Interviewer: The target is an N-acetyltransferase domain-containing protein from Bacteroidota, and the binder is a 67-residue minibinder.

Target sequence: MVEIIKANIYDHTILTEITKKSKAYWGYSNEQMEEWSDLLTIKEEYIKNNEIYKLLIDNSTVAYYSFFSINENTVKLDNLFVLPDEIGKGYGKLLMNDFIFIVKKNKTKRIILDADPNAQKFYESFGFSNIGQVETSIKDRFLPIMELKI

Starting design: MSLEERRRELAREIAELVERYGAVYVFVGGRAYMLGKRKVTEEELLEMLSNVDVDDVELIPVPRRSI

Predicted structure:
Amino acid sequence: MVEIIKANIYDHTILTEITKKSKAYWGYSNEQMEEWSDLLTIKEEYIKNNEIYKLLIDNSTVAYYSFFSINENTVKLDNLFVLPDEIGKGYGKLLMNDFIFIVKKNKTKRIILDADPNAQKFYESFGFSNIGQVETSIKDRFLPIMELKI
Amino acid sequence: MSLEERRRELAREIAELVERYGAVYVFVGGRAYMLGKRKVTEEELLEMLSNVDVDDVELIPVPRRSI
Repeated sequence: MVEIIKANIYDHTILTEITKKSKAYWGYSNEQMEEWSDLLTIKEEYIKNNEIYKLLIDNSTVAYYSFFSINENTVKLDNLFVLPDEIGKGYGKLLMNDFIFIVKKNKTKRIILDADPNAQKFYESFGFSNIGQVETSIKDRFLPIMELKI
Repeated sequence: MSLEERRRELAREIAELVERYGAVYVFVGGRAYMLGKRKVTEEELLEMLSNVDVDDVELIPVPRRSI
């Protein structure tokens, strides 16, 4: 049974677990993951201030995305993560298609995001374009800033 | 107001948004910059803005930094 439903305040622990495991999948060191730990923690306040949708397989949460409106025309896709054991099953695509559908219904004209370098090609496959970059806490590591106009 | 004065006013606005929110996207000329990783001087901002139409700049503050 595959479902995508809105997350609630009680999901903060499972969303944190998914975030940290998925980020670590890219091979970042334990030291780097510890440095990012607070930024990777999904707090209850984050859930209150963001639109978050979770993907369930047989009642187990295995993936999610989150976004917020920056202004009346633009949303930021802030997180999109899949548990490592569930990668390669098309769940990231299901979440992205769900996200684009929802924000189009809300008359959104532009989606922006800062992509992990390992995910840049994934977003390009949906038509996102690289329009800039931002530095990270890792020296000489940059996140592509990506945009989709809709 | 002169073009130089408009650029200085925009640079000050960017600096204020970075201080208030911690980070800001600057969209200009079809490109994007995210400022807020480090303190940015007025001179650096003016250089970034030197060849752009100041009326074609969009500023979007963000509540948290990406990693």

Every structure here is computed, and every effect on binding is a model's plausible estimate, not a laboratory measurement. The starting design is the first incumbent. What happens with arginine in place of Ser66?

Designer: Ser66 sits in the binder's C-terminal loop, where it hydrogen-bonds to the target's Asp114. The mutation is predicted to destabilize the complex, so the starting design remains the incumbent. Arg66 has no reliably predicted position. Its positive charge might seem suited to an aspartate, but arginine is far bulkier than serine, and size is the likelier problem.

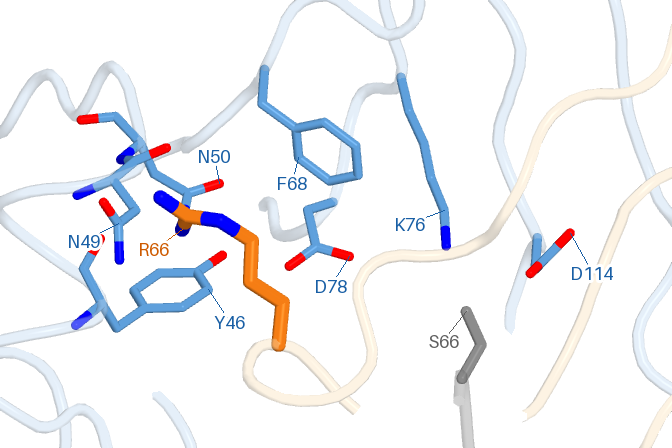
Arginine in place of Ser66, with the old side chain gray, the new one orange and target residues including Asp114, Asp78 and Lys76 blue. Dashes in these pictures mark polar contacts in a single prediction; the text counts only contacts that most of the models share.

Interviewer: The next design has two mutations: phenylalanine in place of Tyr33 and proline in place of Lys39. What do the old residues do?

Designer: Rather little at the interface. Tyr33, on the binder's second strand, lightly touches the target's Ile145, and Lys39, in the loop that follows, has no lasting target contact. Predicted binding is essentially unchanged, and the incumbent stays. Phe33 still brushes Ile145 and now Gln133 too, while Pro39 touches nothing consistently. With so little contact at either position, a small effect is unsurprising.

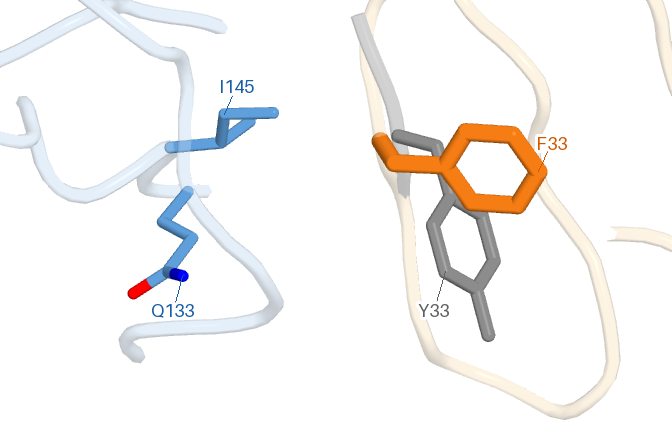
Phenylalanine in place of Tyr33, shown with the target's Gln133 and Ile145.

Interviewer: Now keep phenylalanine in place of Tyr33, but pair it with threonine in place of Val62, leaving Lys39 alone.

Designer: Val62 is on the binder's third strand and has no steady contact with the target. This design is a better predicted binder than the starting one and becomes the incumbent. Thr62 hydrogen-bonds to the target's Lys76, and the binder's Tyr25 gains a hydrogen bond to the same lysine. Lys37 of the binder also shifts its packing from the target's Thr136 to Val134. A polar threonine can offer Lys76 something valine cannot, which probably helps, though the two mutations are not separated here.

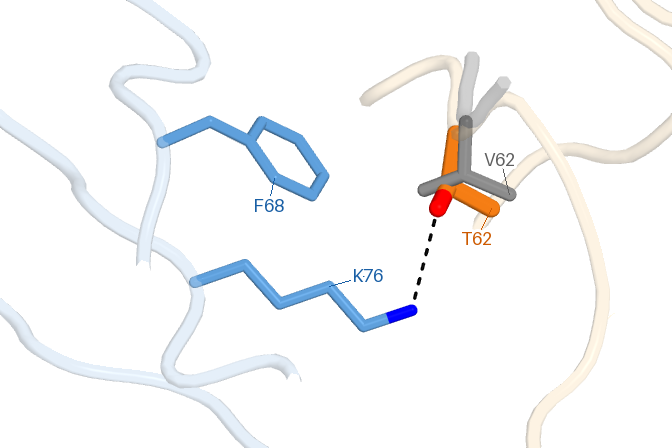
Threonine in place of Val62, shown with the target's Phe68 and Lys76.

Interviewer: On that incumbent, try alanine in place of Met34 together with arginine in place of Ser66.

Designer: Met34, on the second strand, packs against the target's Val134. Ser66 both hydrogen-bonds to Asp114 and rests against it. The pair is predicted to destabilize the complex, and the incumbent is kept. Neither new side chain is placed with confidence. Alanine offers less surface than methionine and arginine brings more bulk than serine, so either could contribute, but this design cannot divide the blame.

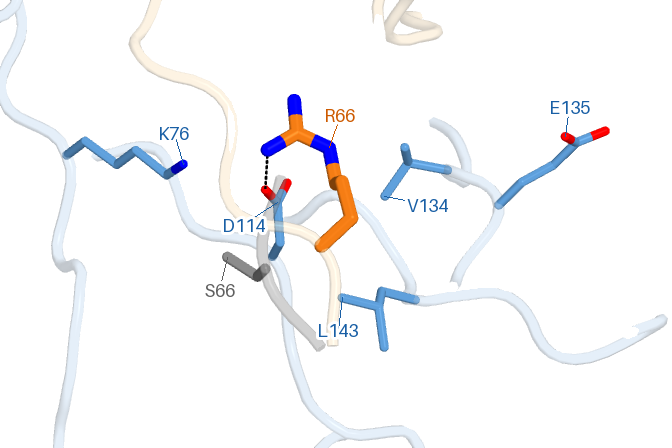
Arginine in place of Ser66, from the design that also changes Met34, shown with target residues including Asp114, Val134 and Glu135.

Interviewer: Then separate them: arginine in place of Ser66 by itself, on the same incumbent.

Designer: The serine being replaced still has its hydrogen bond and packing on the target's Asp114. Alone, the mutation again gives a poorer predicted binder, and the incumbent does not change. Arg66 leaves Asp114 and makes only glancing contact with the target's Trp36, Leu39 and Ser137. Next door, the backbone of the binder's Ile67 loses its hydrogen bond to the target's Lys23. The larger side chain probably disturbs the end of this loop.

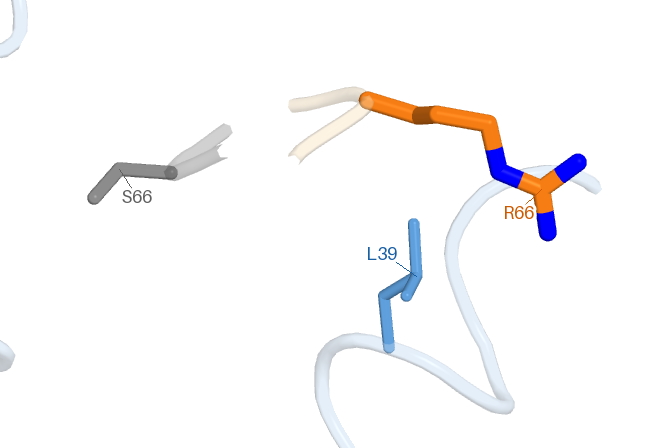
Arginine in place of Ser66 as a single mutation, shown with the target's Leu39.

Interviewer: Next are valine in place of Leu35 and leucine in place of Ile60. Both swap one greasy residue for another.

Designer: Leu35, on the second strand, has no steady target contact. Ile60, on the third, packs on the target's Ile70. The design is predicted to stabilize the complex and takes over as the incumbent. The listed contacts hardly move: Leu60 packs on Ile70 as isoleucine did, and Val35 remains without a partner. They don't explain the gain, nor show which mutation matters.

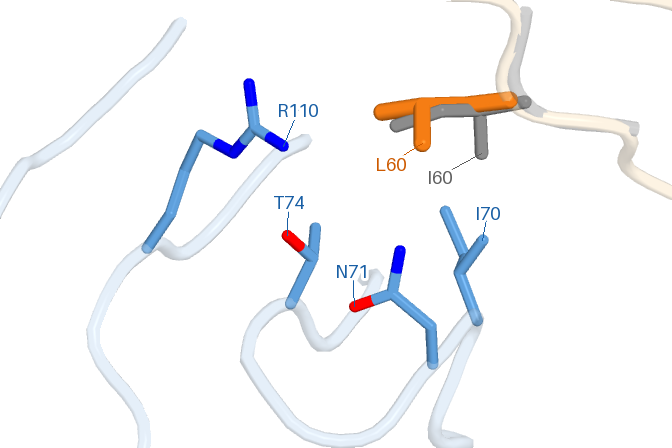
Leucine in place of Ile60, shown with the target's Ile70, Asn71, Thr74 and Arg110.

Interviewer: What about histidine in place of the new Leu60, combined with leucine in place of Ser66?

Designer: Leu60 is the residue packing on the target's Ile70. In this incumbent's model, Ser66 has no steady target contact. The pair is predicted to destabilize the complex strongly, so the incumbent holds. Neither His60 nor Leu66 settles into a reliable position. Histidine is more polar than leucine and a poorer match for an isoleucine, while Leu66 puts a larger, greasy side chain where a small one stood. Either may be at fault.

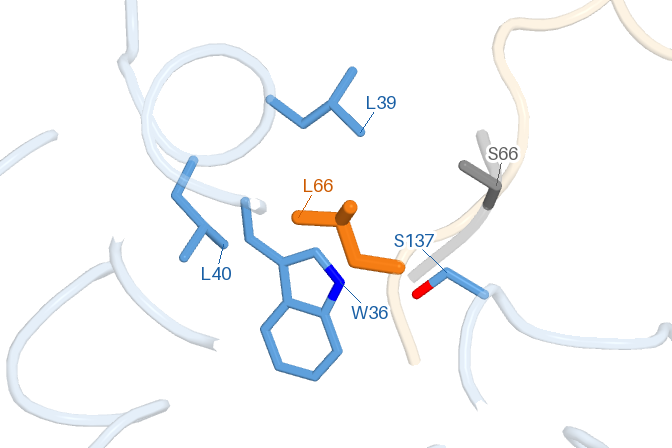
Leucine in place of Ser66, shown with the target's Trp36, Leu39, Leu40 and Ser137.

Interviewer: Let's move to the second strand, with methionine in place of Arg31 and alanine in place of Met34.

Designer: Arg31's side chain hydrogen-bonds to the target's backbone at Asn130 and Ile131, and it also packs on Ile131. Met34 covers Val134. This is a poorer predicted binder, and the incumbent stays put. Met31 keeps the packing on Ile131 but not the hydrogen bonds, and Ala34 still reaches Val134. Elsewhere, the backbone of the binder's Ile67 loses its hydrogen bond to the target's Arg141. The smaller Ala34 may simply cover less, but the effects can't be told apart.

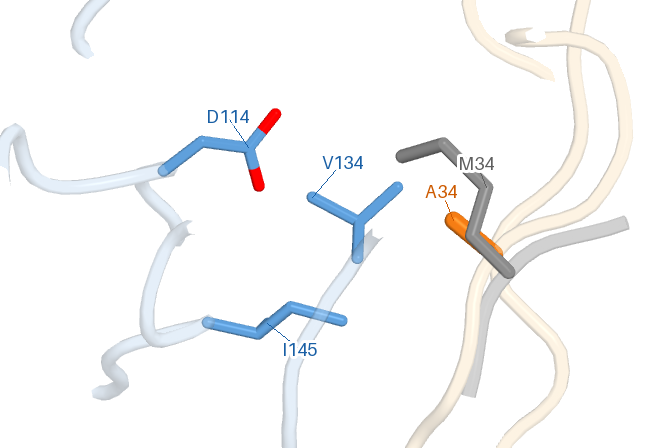
Alanine in place of Met34, shown with the target's Asp114, Val134 and Ile145.

Interviewer: Now a single mutation, histidine in place of Arg65.

Designer: Arg65, in the C-terminal loop, forms a salt bridge with the target's Asp78. Replacing it is predicted to stabilize the complex, and the histidine design becomes the incumbent. His65 hydrogen-bonds to Asp78 and packs against it. Histidine can still pair with an acid while being less bulky than arginine, which may suit this spot, though the contacts alone don't prove that.

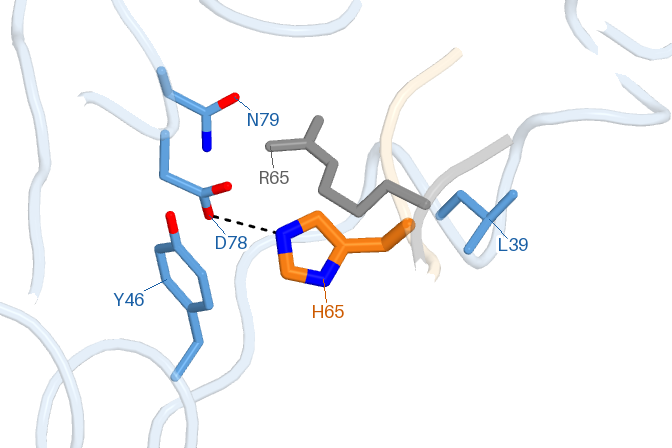
Histidine in place of Arg65, shown with the target's Leu39, Tyr46, Asp78 and Asn79.

Interviewer: How about methionine in place of Phe27, with isoleucine in place of Arg38?

Designer: Phe27, on the first strand, packs on the target's Ile112 and Ile131. Arg38, in a loop, packs on Glu135 and forms a salt bridge with it. Despite those contacts, the design ranks level with the incumbent, which is retained. Met27 keeps Ile112 but not Ile131, and Ile38 has no steady partner. The binder's Tyr25 gains packing on the target's Ile70, which may offset some of the loss. Methionine is also still greasy enough for this patch.

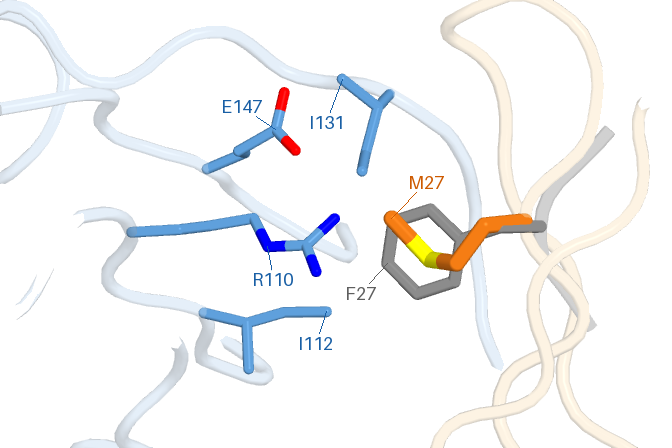
Methionine in place of Phe27, shown with the target's Arg110, Ile112, Ile131 and Glu147.

Interviewer: Stay on the first strand: isoleucine in place of Tyr25 and leucine in place of Phe27.

Designer: Tyr25 is busy. It hydrogen-bonds to the target's Lys76 and Asp114 and packs on both, as well as on Ile112 and Ile145. Phe27 packs on Ile112 and Ile131. Changing both is predicted to destabilize the complex severely, and the incumbent survives. The binder shifts on the target: Ile25 packs on Asp114 and Val134, Leu27 on Ile131 alone, and the binder's Ala32 loses its backbone pairing with Ile131. New packing by Tyr21 on the target's Phe68, and by Leu60 on Lys76 and Ile112, doesn't make up for it. Isoleucine has neither tyrosine's ring nor its hydroxyl, a likely part of the cause.

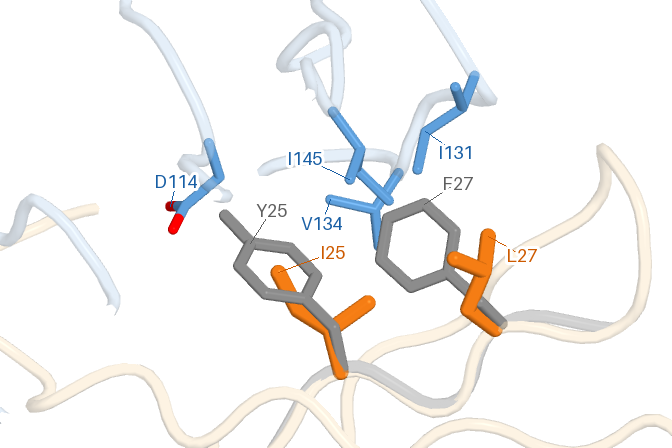
Isoleucine in place of Tyr25 and leucine in place of Phe27, shown with the target's Asp114, Ile131, Val134 and Ile145.

Interviewer: And alanine in place of Tyr25, with leucine in place of Pro63?

Designer: Tyr25 has the same contacts as before, and Pro63, in the loop after the third strand, packs on the target's Phe68. The outcome is a much poorer predicted binder, and the incumbent is unchanged. Neither replacement has a dependable position. Alanine removes nearly all of tyrosine's side chain, which would plausibly cost a lot, but the change at Pro63 may matter as well.

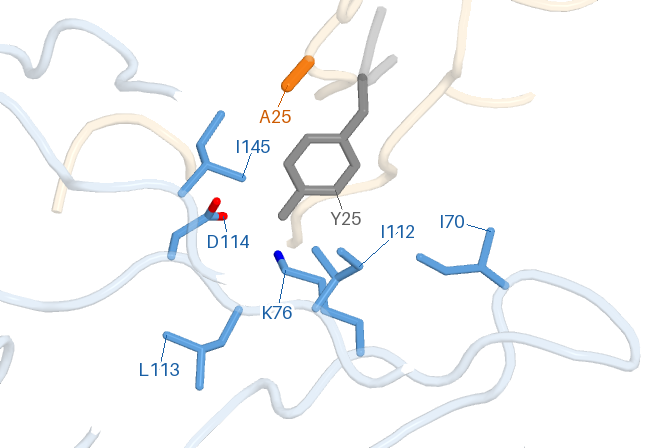
Alanine in place of Tyr25, shown with target residues including Lys76, Ile112, Asp114 and Ile145.

Interviewer: A gentler version, then: phenylalanine in place of Tyr25, and serine in place of Pro63.

Designer: Phenylalanine keeps the ring of Tyr25 and drops only the hydroxyl, while serine removes the proline resting on the target's Phe68. Even so, a large predicted loss of binding follows, and the incumbent stands. Again neither new residue is placed with confidence. The result fits a need for tyrosine's polar group near Lys76 and Asp114, but losing Pro63 could be responsible too.

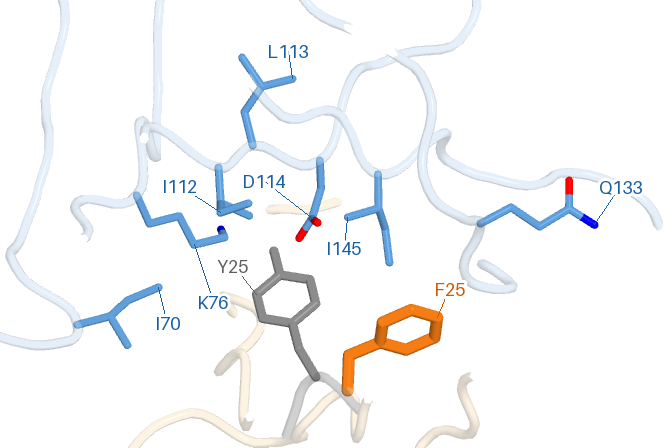
Phenylalanine in place of Tyr25, shown with target residues including Lys76, Asp114 and Ile145.

Interviewer: Next, leucine in place of Ala15 and lysine in place of Arg31.

Designer: Ala15 is on the binder's first helix, without steady target contact. Arg31's side chain hydrogen-bonds to the target's backbone at Asn130 and packs on Ile131. Together the mutations are predicted to stabilize the complex, giving a new incumbent. Lys31 keeps the packing on Ile131 but loses the hydrogen bond, while the binder's Lys37 gains packing on the target's Glu135. Lysine preserves the positive charge, yet these contacts don't clearly account for the improvement.

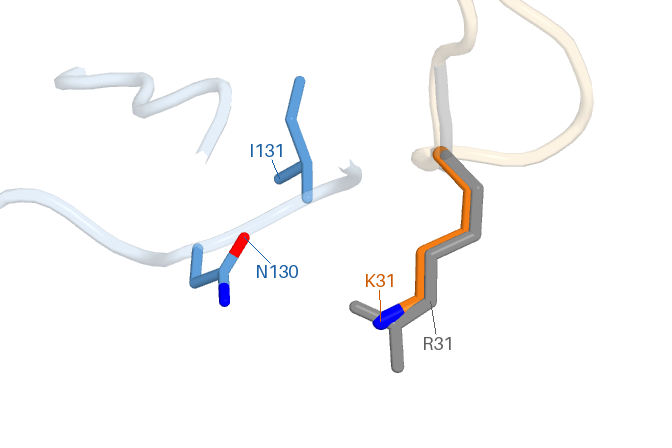
Lysine in place of Arg31, shown with the target's Asn130 and Ile131.

Interviewer: Return to Met34, this time with phenylalanine and nothing else changed.

Designer: Met34 still packs on the target's Val134. Phenylalanine there makes a poorer predicted binder, so the incumbent carries on. Phe34 also packs on Val134, but the binder's Arg38 no longer packs on Glu135. The aromatic ring is bulkier and more rigid than methionine's chain, and may fit less easily.

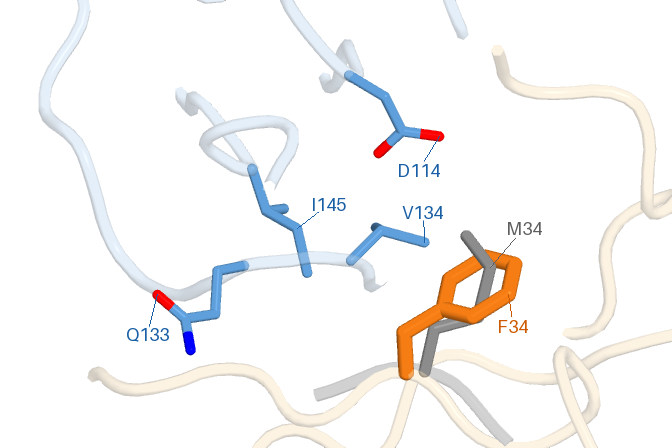
Phenylalanine in place of Met34, shown with the target's Asp114, Gln133, Val134 and Ile145.

Interviewer: And tyrosine in place of Lys31, with alanine in place of Pro63?

Designer: Lys31 packs on the target's Ile131, and Pro63 on Phe68. The pair is predicted to destabilize the complex heavily, and the incumbent is kept. Tyr31 only grazes Ile131, and Ala63 lightly meets Lys76 instead of Phe68. Other binder contacts go too: Ala32's packing on Ile145, Arg38's on Glu135, and His65's hydrogen bond to Asp78. Alanine's smaller surface may explain the lost contact with Phe68, but the two mutations remain entangled.

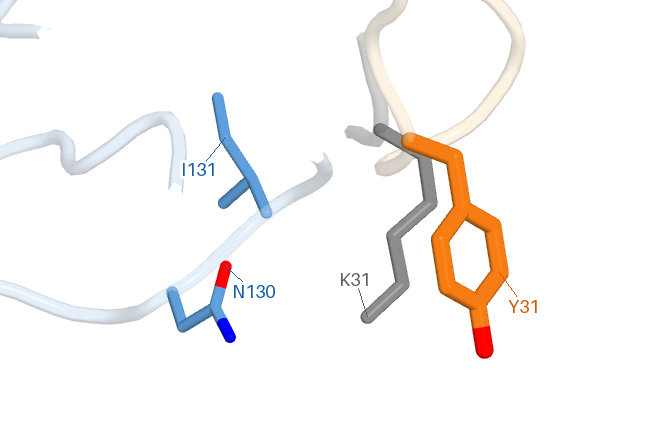
Tyrosine in place of Lys31, shown with the target's Asn130 and Ile131.

Interviewer: Which design comes out on top?

Designer: The one with leucine at 15 and lysine at 31, which also carries Phe33, Val35, Leu60, Thr62 and His65. It is a far better predicted binder than the starting design, and its interface is modelled with confidence.

Final design: MSLEERRRELAREILELVERYGAVYVFVGGKAFMVGKRKVTEEELLEMLSNVDVDDVELLPTPRHSI

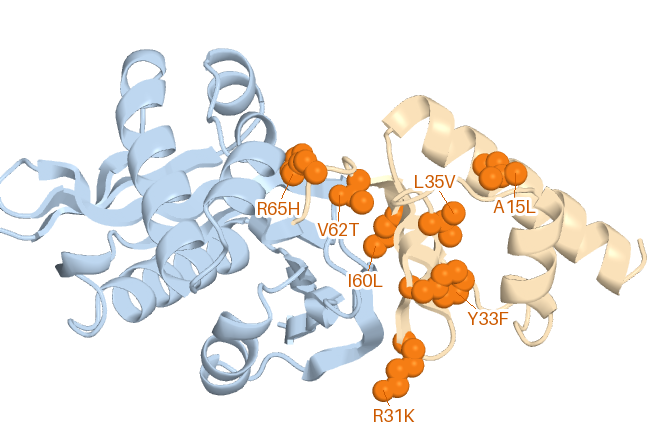
The whole final complex, with the target pale blue, the binder pale orange and the side chains that differ from the starting design as orange spheres.

Interviewer: So what does this target want from a binder?

Designer: The predictions favor tyrosine at 25, at the center of the interface, where a ring and a polar group meet the target's Lys76, Asp114, Ile112 and Ile145. Every replacement fared much worse, though always alongside another mutation. They also favor keeping Pro63 against Phe68, with the same caveat.

Around that center, position 27 wants a greasy side chain, and methionine seems tolerable. Position 34 favors methionine against Val134: phenylalanine is worse on its own, and alanine appears only in poorer pairs. At 60, leucine suits Ile70, while histidine is doubtful. At 31, a basic residue over Ile131 looks safer than methionine or tyrosine, though no mutation there was tested alone.

For polar contacts, the predictions favor histidine at 65 facing Asp78, the clearest single gain, and probably threonine at 62 facing Lys76. Position 66 should stay small: arginine alone is worse, despite the nearby Asp114. Above all, avoid bulk at 66 and be wary of disturbing Tyr25 or Pro63.